Nanobody variants against a transcriptional regulator

A tyrosine set between two arginines along a helix is the landmark of this site on the target, a transcriptional regulator. Every structure and every effect on binding described here comes from computation, not from experiment.

The target sequence is: MELDKFKTMMNVRERMTYFLRFQRMAGSENQVTIDEEAWELVLPDQWNLSGEHEKAIREGLEIFAHDINKIENKRARKYFIIHYCYMRKKTVSECVEMAGTSSTSYHRYKQIAVLNFARIHQNGELEAYK

The starting nanobody is: EVQLVESGGGLVQAGGSLRLFCAASGFTFSNYNMAWLRQAPGKRREWVAYIYTDGRTLYADSVRDRFTISRDNAKNTVSLQMNSLKPEDTAIYFCAASRFRLRTALGHDFFYDHWGQGTQVTVSS

The two are predicted to dock like this:
Amino acid sequence: MELDKFKTMMNVRERMTYFLRFQRMAGSENQVTIDEEAWELVLPDQWNLSGEHEKAIREGLEIFAHDINKIENKRARKYFIIHYCYMRKKTVSECVEMAGTSSTSYHRYKQIAVLNFARIHQNGELEAYK
Amino acid sequence: EVQLVESGGGLVQAGGSLRLFCAASGFTFSNYNMAWLRQAPGKRREWVAYIYTDGRTLYADSVRDRFTISRDNAKNTVSLQMNSLKPEDTAIYFCAASRFRLRTALGHDFFYDHWGQGTQVTVSS
Repeated sequence: MELDKFKTMMNVRERMTYFLRFQRMAGSENQVTIDEEAWELVLPDQWNLSGEHEKAIREGLEIFAHDINKIENKRARKYFIIHYCYMRKKTVSECVEMAGTSSTSYHRYKQIAVLNFARIHQNGELEAYK
Repeated sequence: EVQLVESGGGLVQAGGSLRLFCAASGFTFSNYNMAWLRQAPGKRREWVAYIYTDGRTLYADSVRDRFTISRDNAKNTVSLQMNSLKPEDTAIYFCAASRFRLRTALGHDFFYDHWGQGTQVTVSS
């Protein structure tokens, strides 16, 4: 079976809306932050969350941080994080500028990251096949 | 416009059966995991049954072996067969849809992208 890259990438885009939703619900004291030198997501040292509602938020954010940080190529991971992980919405042009590269290189490495994440995340659940 | 529309609710005697249906429109149904949740008067909404896009199912302990969730991707429907009904099953039953798999979140409203308006099930003694 041949991987459907377009469908797979759409599935990842839609999944990343859950990361942003969980971030919003966690509140300012419980944010996953971005290490802009290592290009990794950083979990809070301590969670200021209680109850079962907050447990689900914490576990969801931990899954995303763990899986995104497993994207092997640092440039690819950087572009993935720039594109999907900032709470303030950015245009593609702004993302390319922040990446400090050409539009072609940005999209090429972002695609590498998205497909790598789809393979890692939840046992390849997001991978679609023709 | 996204819609989930439940049907099949009603009044039934204890020990009886009902089958609930949920018709989906306005989104790519086969990409969504589907759930039934219920809310009894004065209680929090609770998760009842969940079916993944690949057909795997999960059930709350209170309904295991009595309820069966199923889906038909060709018709964009999900159903809940409820057997051996008890008065404790009396609730409004909601159909809901999510694109993420996180078992600890199944009981939480924020987890679901789309909701139906609910259908009443009343089980008399």

Numbering runs sequentially along each chain, with no antibody scheme, so the target's landmark is Tyr18, between Arg15 and Arg21. Each round edits the parent, meaning the best nanobody so far.

The first round changes arginine 101 to threonine in CDR3, the third binding loop. The starting design has no reliable placement on the target, so the arginine's contacts are unknown. Engineered into the parent, the edit is predicted to loosen binding. The variant cannot be placed either, leaving the loss unexplained.

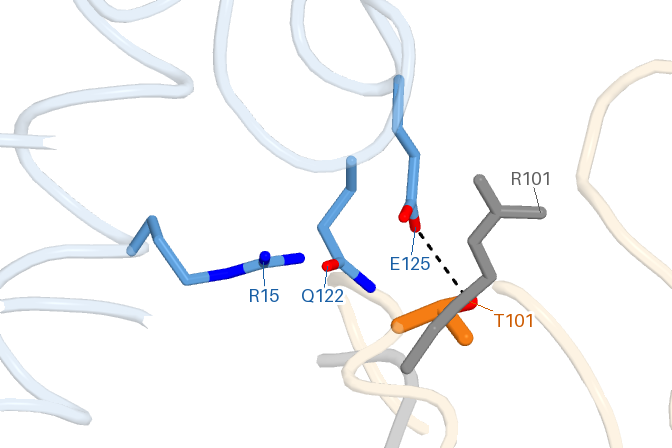
Arginine 101 to threonine, with the old side chain gray, the new one orange, and target Arg15, Gln122 and Glu125 blue. Only one of the repeated predictions is pictured each time, with dashes for its possible hydrogen bonds; a bond that most other predictions lack is treated as absent in the text.

Round two pairs phenylalanine 100 to tyrosine with aspartate 113 to glutamate, again with no known contacts to start from. The computed result for binding is a loss relative to the parent. Both edits are conservative, but without a dependable pose neither can be interpreted.

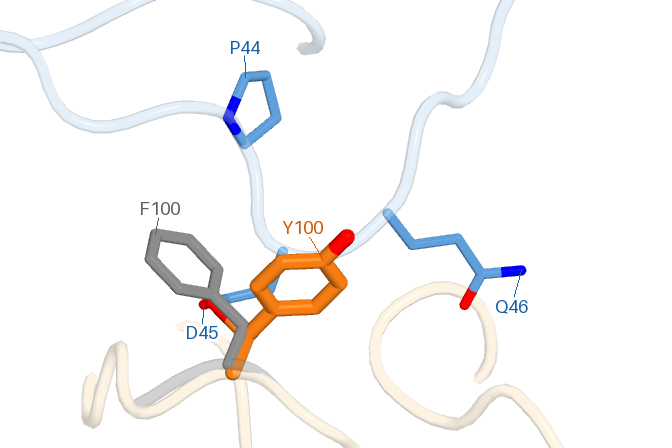
Phenylalanine 100 to tyrosine, with the parent overlaid on the variant's pose beside target Pro44, Asp45 and Gln46.

Round three shrinks two neighbours in the same unplaced loop, phenylalanine 100 to valine and arginine 101 to serine. Following these edits, the modelled complex is less stable. Its geometry remains uncertain, and either edit could be responsible.

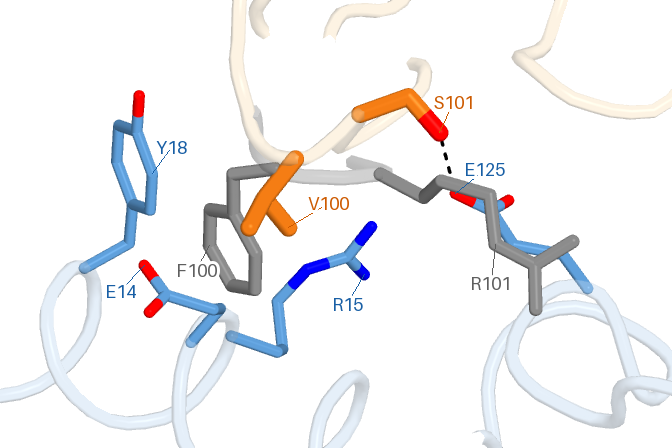
Phenylalanine 100 to valine and arginine 101 to serine, with the parent overlaid on the variant's pose near target Glu14, Arg15, Tyr18 and Glu125.

Round four takes serine 98 to valine, with the serine's partners likewise unknown. The computed verdict is detrimental, and no trustworthy structure emerges to say why.

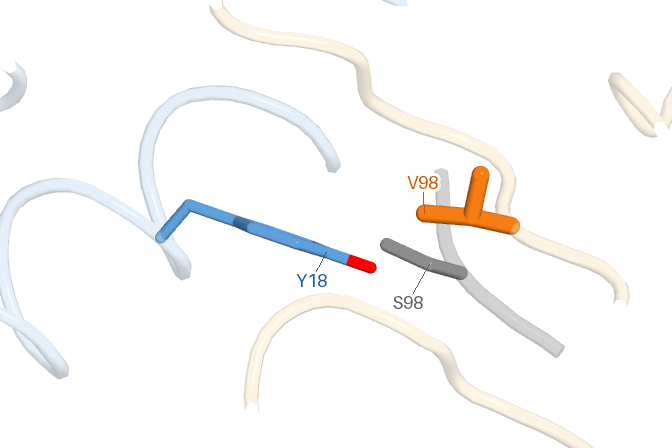
Serine 98 to valine, beside target Tyr18.

Round five combines arginine 101 to histidine with arginine 103 to tyrosine, neither arginine having assignable contacts. This variant is predicted to be a stronger binder than the parent, and both edits are kept. The nanobody now has a credible pose, in which His101 makes a backbone hydrogen bond with target Gln122 and Tyr103 has no consistent partner. Shedding positive charge may help the loop approach an arginine-bearing helix, though the two edits cannot be separated, and removing Arg101 did not help earlier.

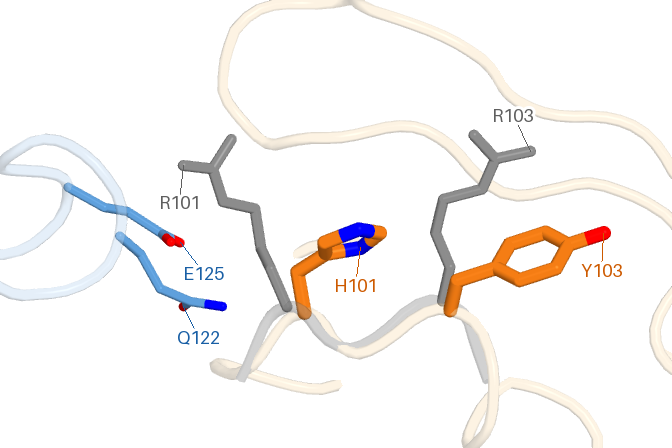
Arginine 101 to histidine and arginine 103 to tyrosine, with target Gln122 and Glu125.

Round six changes phenylalanine 111 to tryptophan and tyrosine 112 to arginine. The phenylalanine grazes target Tyr18 and Arg21, and the tyrosine just reaches Arg21. Built into the parent, the pair is predicted to loosen binding severely. The pose becomes unreliable, perhaps because the larger ring crowds the helix or the new arginine repels target Arg21.

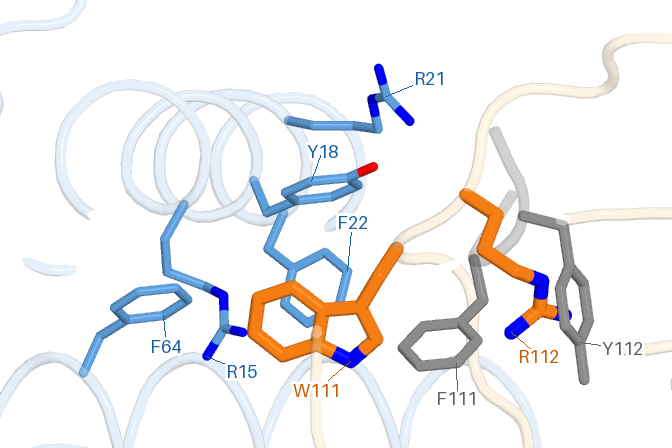
Phenylalanine 111 to tryptophan and tyrosine 112 to arginine, with target Arg15, Tyr18, Arg21 and Phe22.

Round seven changes arginine 99 to glutamine. The arginine lies against target Glu14 and Tyr18, forms a salt bridge with Glu14, and makes backbone hydrogen bonds with Arg15 and Tyr18. For predicted binding, the result is a gain over the parent, and the edit is carried forward. Gln99 keeps the backbone bonds and the Tyr18 packing but gives up the salt bridge. With target Arg15 so close, a neutral polar side chain plausibly suits this spot better than a positive one.

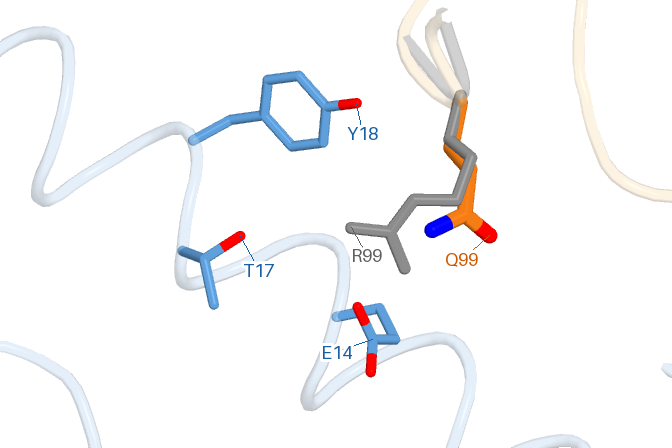
Arginine 99 to glutamine, with target Glu14, Thr17 and Tyr18.

Round eight brings histidine 101 to proline and phenylalanine 110 to isoleucine. The histidine has its backbone bond with target Gln122, while the phenylalanine nestles among target Arg21, Phe22, Met25 and Ile57 and makes a backbone hydrogen bond with Arg21. After these edits, the modelled complex is far less stable and has no dependable geometry. Proline constrains the backbone and lacks an amide hydrogen, and isoleucine covers less surface than a ring, so either could do the damage.

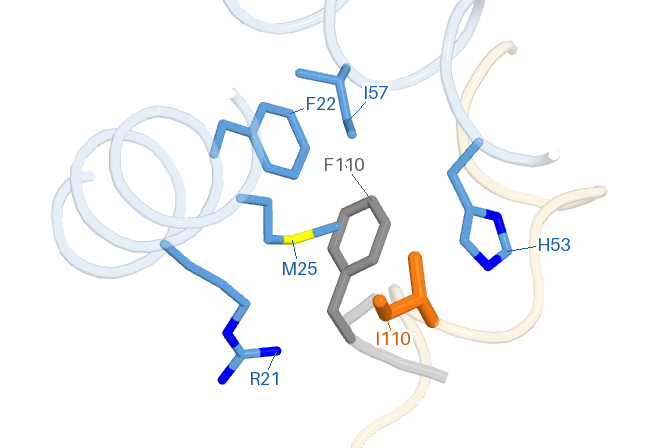
Phenylalanine 110 to isoleucine, among target Arg21, Phe22, Met25, His53 and Ile57.

Round nine changes threonine 104 to tyrosine and alanine 105 to tyrosine. The threonine rests on target Lys55 and Ala56 and hydrogen bonds to Glu59, and the alanine brushes target Phe22 and Ala56. The predicted verdict is strongly detrimental. No reliable pose survives, which suggests too little room here for two large rings.

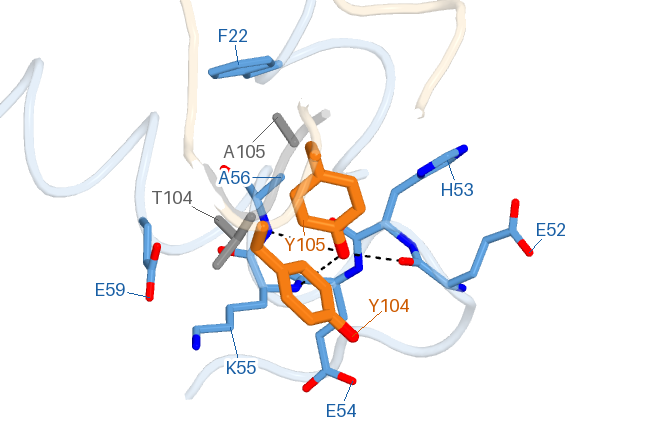
Threonine 104 to tyrosine and alanine 105 to tyrosine, with target Phe22, Lys55, Ala56 and Glu59.

Round ten changes phenylalanine 111 to tyrosine, at a position that now makes a backbone hydrogen bond with target Arg21. The variant is expected to be a weaker binder than the parent. The bond persists, so the contacts do not explain the cost of the added hydroxyl.

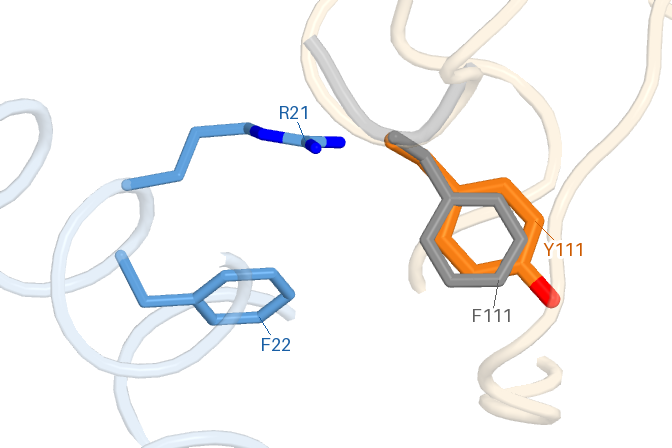
Phenylalanine 111 to tyrosine, with target Arg21 and Phe22.

Round eleven joins threonine 104 to phenylalanine with histidine 108 to valine. The threonine still engages target Lys55, Ala56 and Glu59, and the histidine both leans on and hydrogen bonds to target His53. Introduced into the parent, the edits greatly loosen predicted binding, and the nanobody can no longer be placed with confidence. Neither new side chain can hydrogen bond, a likely cost, although bulk at 104 may also matter.

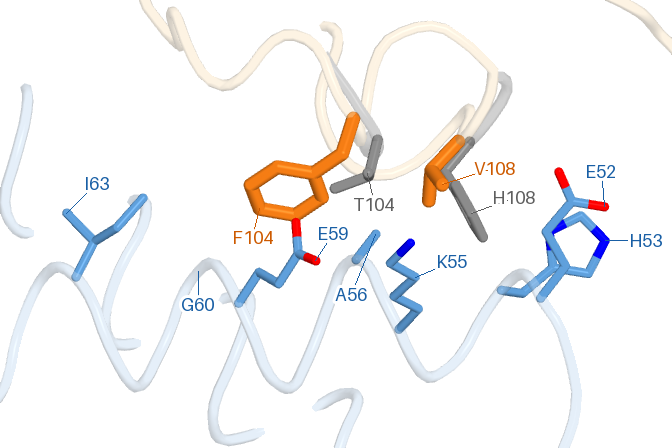
Threonine 104 to phenylalanine and histidine 108 to valine, overlaid on the parent's pose with target His53, Lys55, Ala56 and Glu59.

Round twelve changes phenylalanine 110 to threonine, replacing the ring that sits among target Arg21, Phe22, Met25 and Ile57. The result is a large loss of computed binding relative to the parent, with no convincing pose. This single edit isolates the position, and a small polar side chain probably cannot cover that mostly hydrophobic patch.

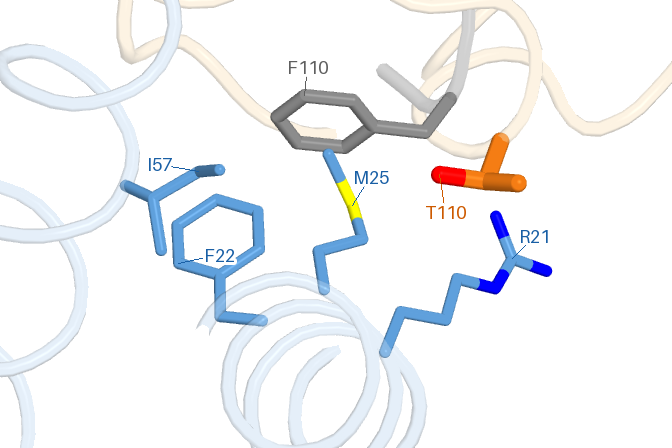
Phenylalanine 110 to threonine, with target Arg21, Phe22, Met25 and Ile57.

Round thirteen moves to CDR2 with tyrosine 52 to lysine, where the tyrosine has no persistent target contact. Following the edit, the complex is predicted to be more stable, and the lysine stays. It has no persistent contact in this model either, so attraction to acidic target residues at a distance is only a possible explanation.

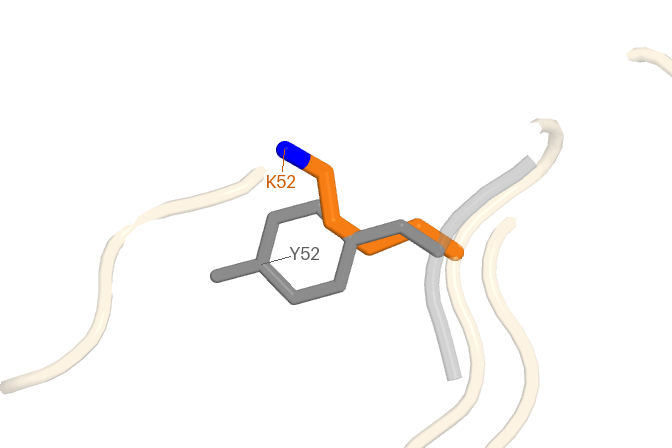
Tyrosine 52 to lysine, with no target residue near enough to draw.

Round fourteen changes serine 98 to tryptophan, where the serine now hydrogen bonds to target Tyr18. The computed verdict is heavily detrimental. Tryptophan only skims Tyr18, and although binder Gln99 gains a hydrogen bond to target Glu14 and binder Phe100 reaches target Ile63, these do not compensate. The indole is probably too large to settle beside the tyrosine.

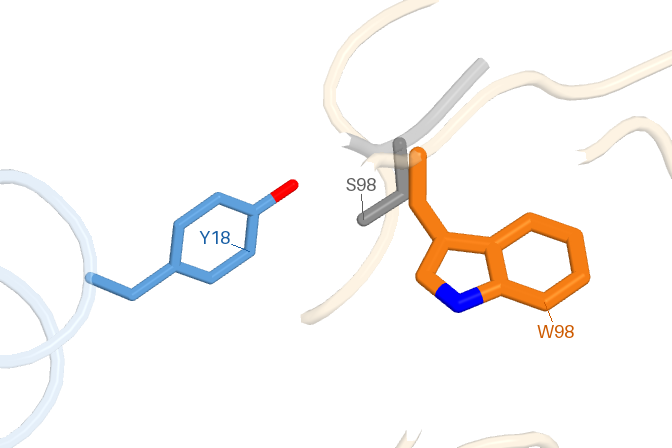
Serine 98 to tryptophan, beside target Tyr18.

Round fifteen tries phenylalanine 100 to tyrosine alone. The phenylalanine is surrounded by target Arg15, Tyr18, Phe22, Phe64 and Gln122. As modelled, the variant is a weaker binder than the parent. Tyrosine retains Arg15, Tyr18 and Phe64 but loses Phe22 and Gln122, while binder Gln99 again bonds to target Glu14. The hydroxyl seems to fit poorly in this largely aromatic pocket.

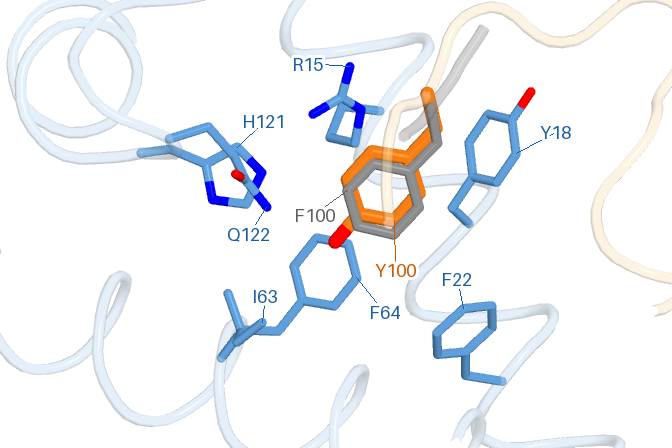
Phenylalanine 100 to tyrosine, among target Arg15, Tyr18, Phe22, Phe64 and Gln122.

Round sixteen combines arginine 56 to lysine, serine 98 to valine and histidine 101 to threonine. The arginine, in CDR2, has no regular partner, the serine bonds to target Tyr18, and the histidine has its backbone bond with target Gln122. Engineered into the parent, the three are predicted to tighten binding, and all are kept. Lys56 remains unengaged, Val98 packs against Tyr18, and Thr101 preserves the backbone bond. No single edit earns the credit. Val98 and Thr101 each lost ground in the starting design, so their effects may depend on the surrounding sequence.

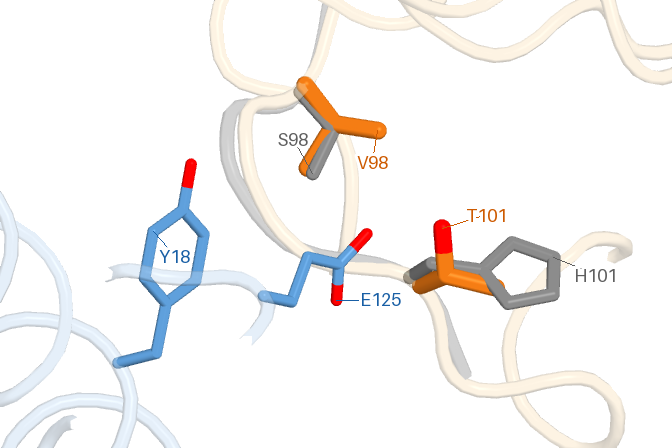
Histidine 101 to threonine and serine 98 to valine, with target Tyr18 and Glu125.

That variant is the best of the series: EVQLVESGGGLVQAGGSLRLFCAASGFTFSNYNMAWLRQAPGKRREWVAYIKTDGKTLYADSVRDRFTISRDNAKNTVSLQMNSLKPEDTAIYFCAAVQFTLYTALGHDFFYDHWGQGTQVTVSS

It differs from the start by Lys52, Lys56, Val98, Gln99, Thr101 and Tyr103, and ranks far above it in predicted binding, with a moderately confident interface.

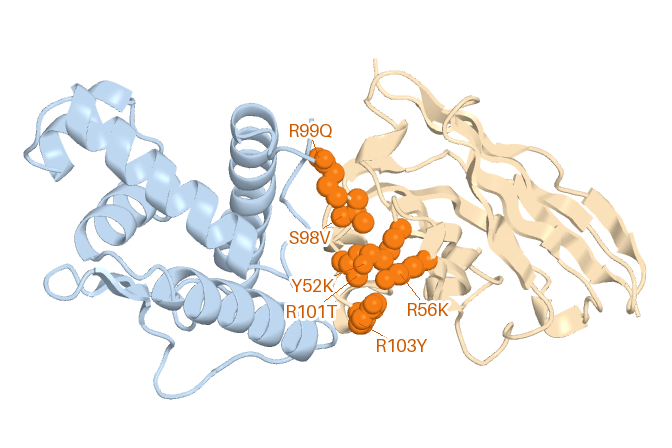
The whole final complex, with the target pale blue, the binder pale orange, and side chains that differ from the start as orange spheres.

The predictions favor an interface carried by CDR3, with two phenylalanines as anchors. In the final model, Phe100 lies against target Arg15, Tyr18, Phe64 and Gln122, and Phe110 against target Phe22, Met25 and His53. Beside target Tyr18 they favor a compact residue at binder position 98 and a neutral glutamine at 99, which here also bonds to target Glu14. Backbone hydrogen bonds link binder position 99 to target Arg15 and Tyr18, 101 to Gln122, and 110 and 111 to Arg21.

Around this core the models favor polar partners, with binder Thr104 meeting target Glu59 and binder His108 meeting target His53. Binder Lys52 now forms a salt bridge with target Glu125. Framework Arg44 and CDR3 Asp113 do the same with target Glu52 and Arg21, respectively, though neither is tested alone. The predictions argue against removing the ring at 110, adding hydroxyls at 100 or 111, and putting large aromatics at 98 or, less certainly, around 104 and 105. They also lean against an arginine-rich CDR3 facing a helix with arginines of its own.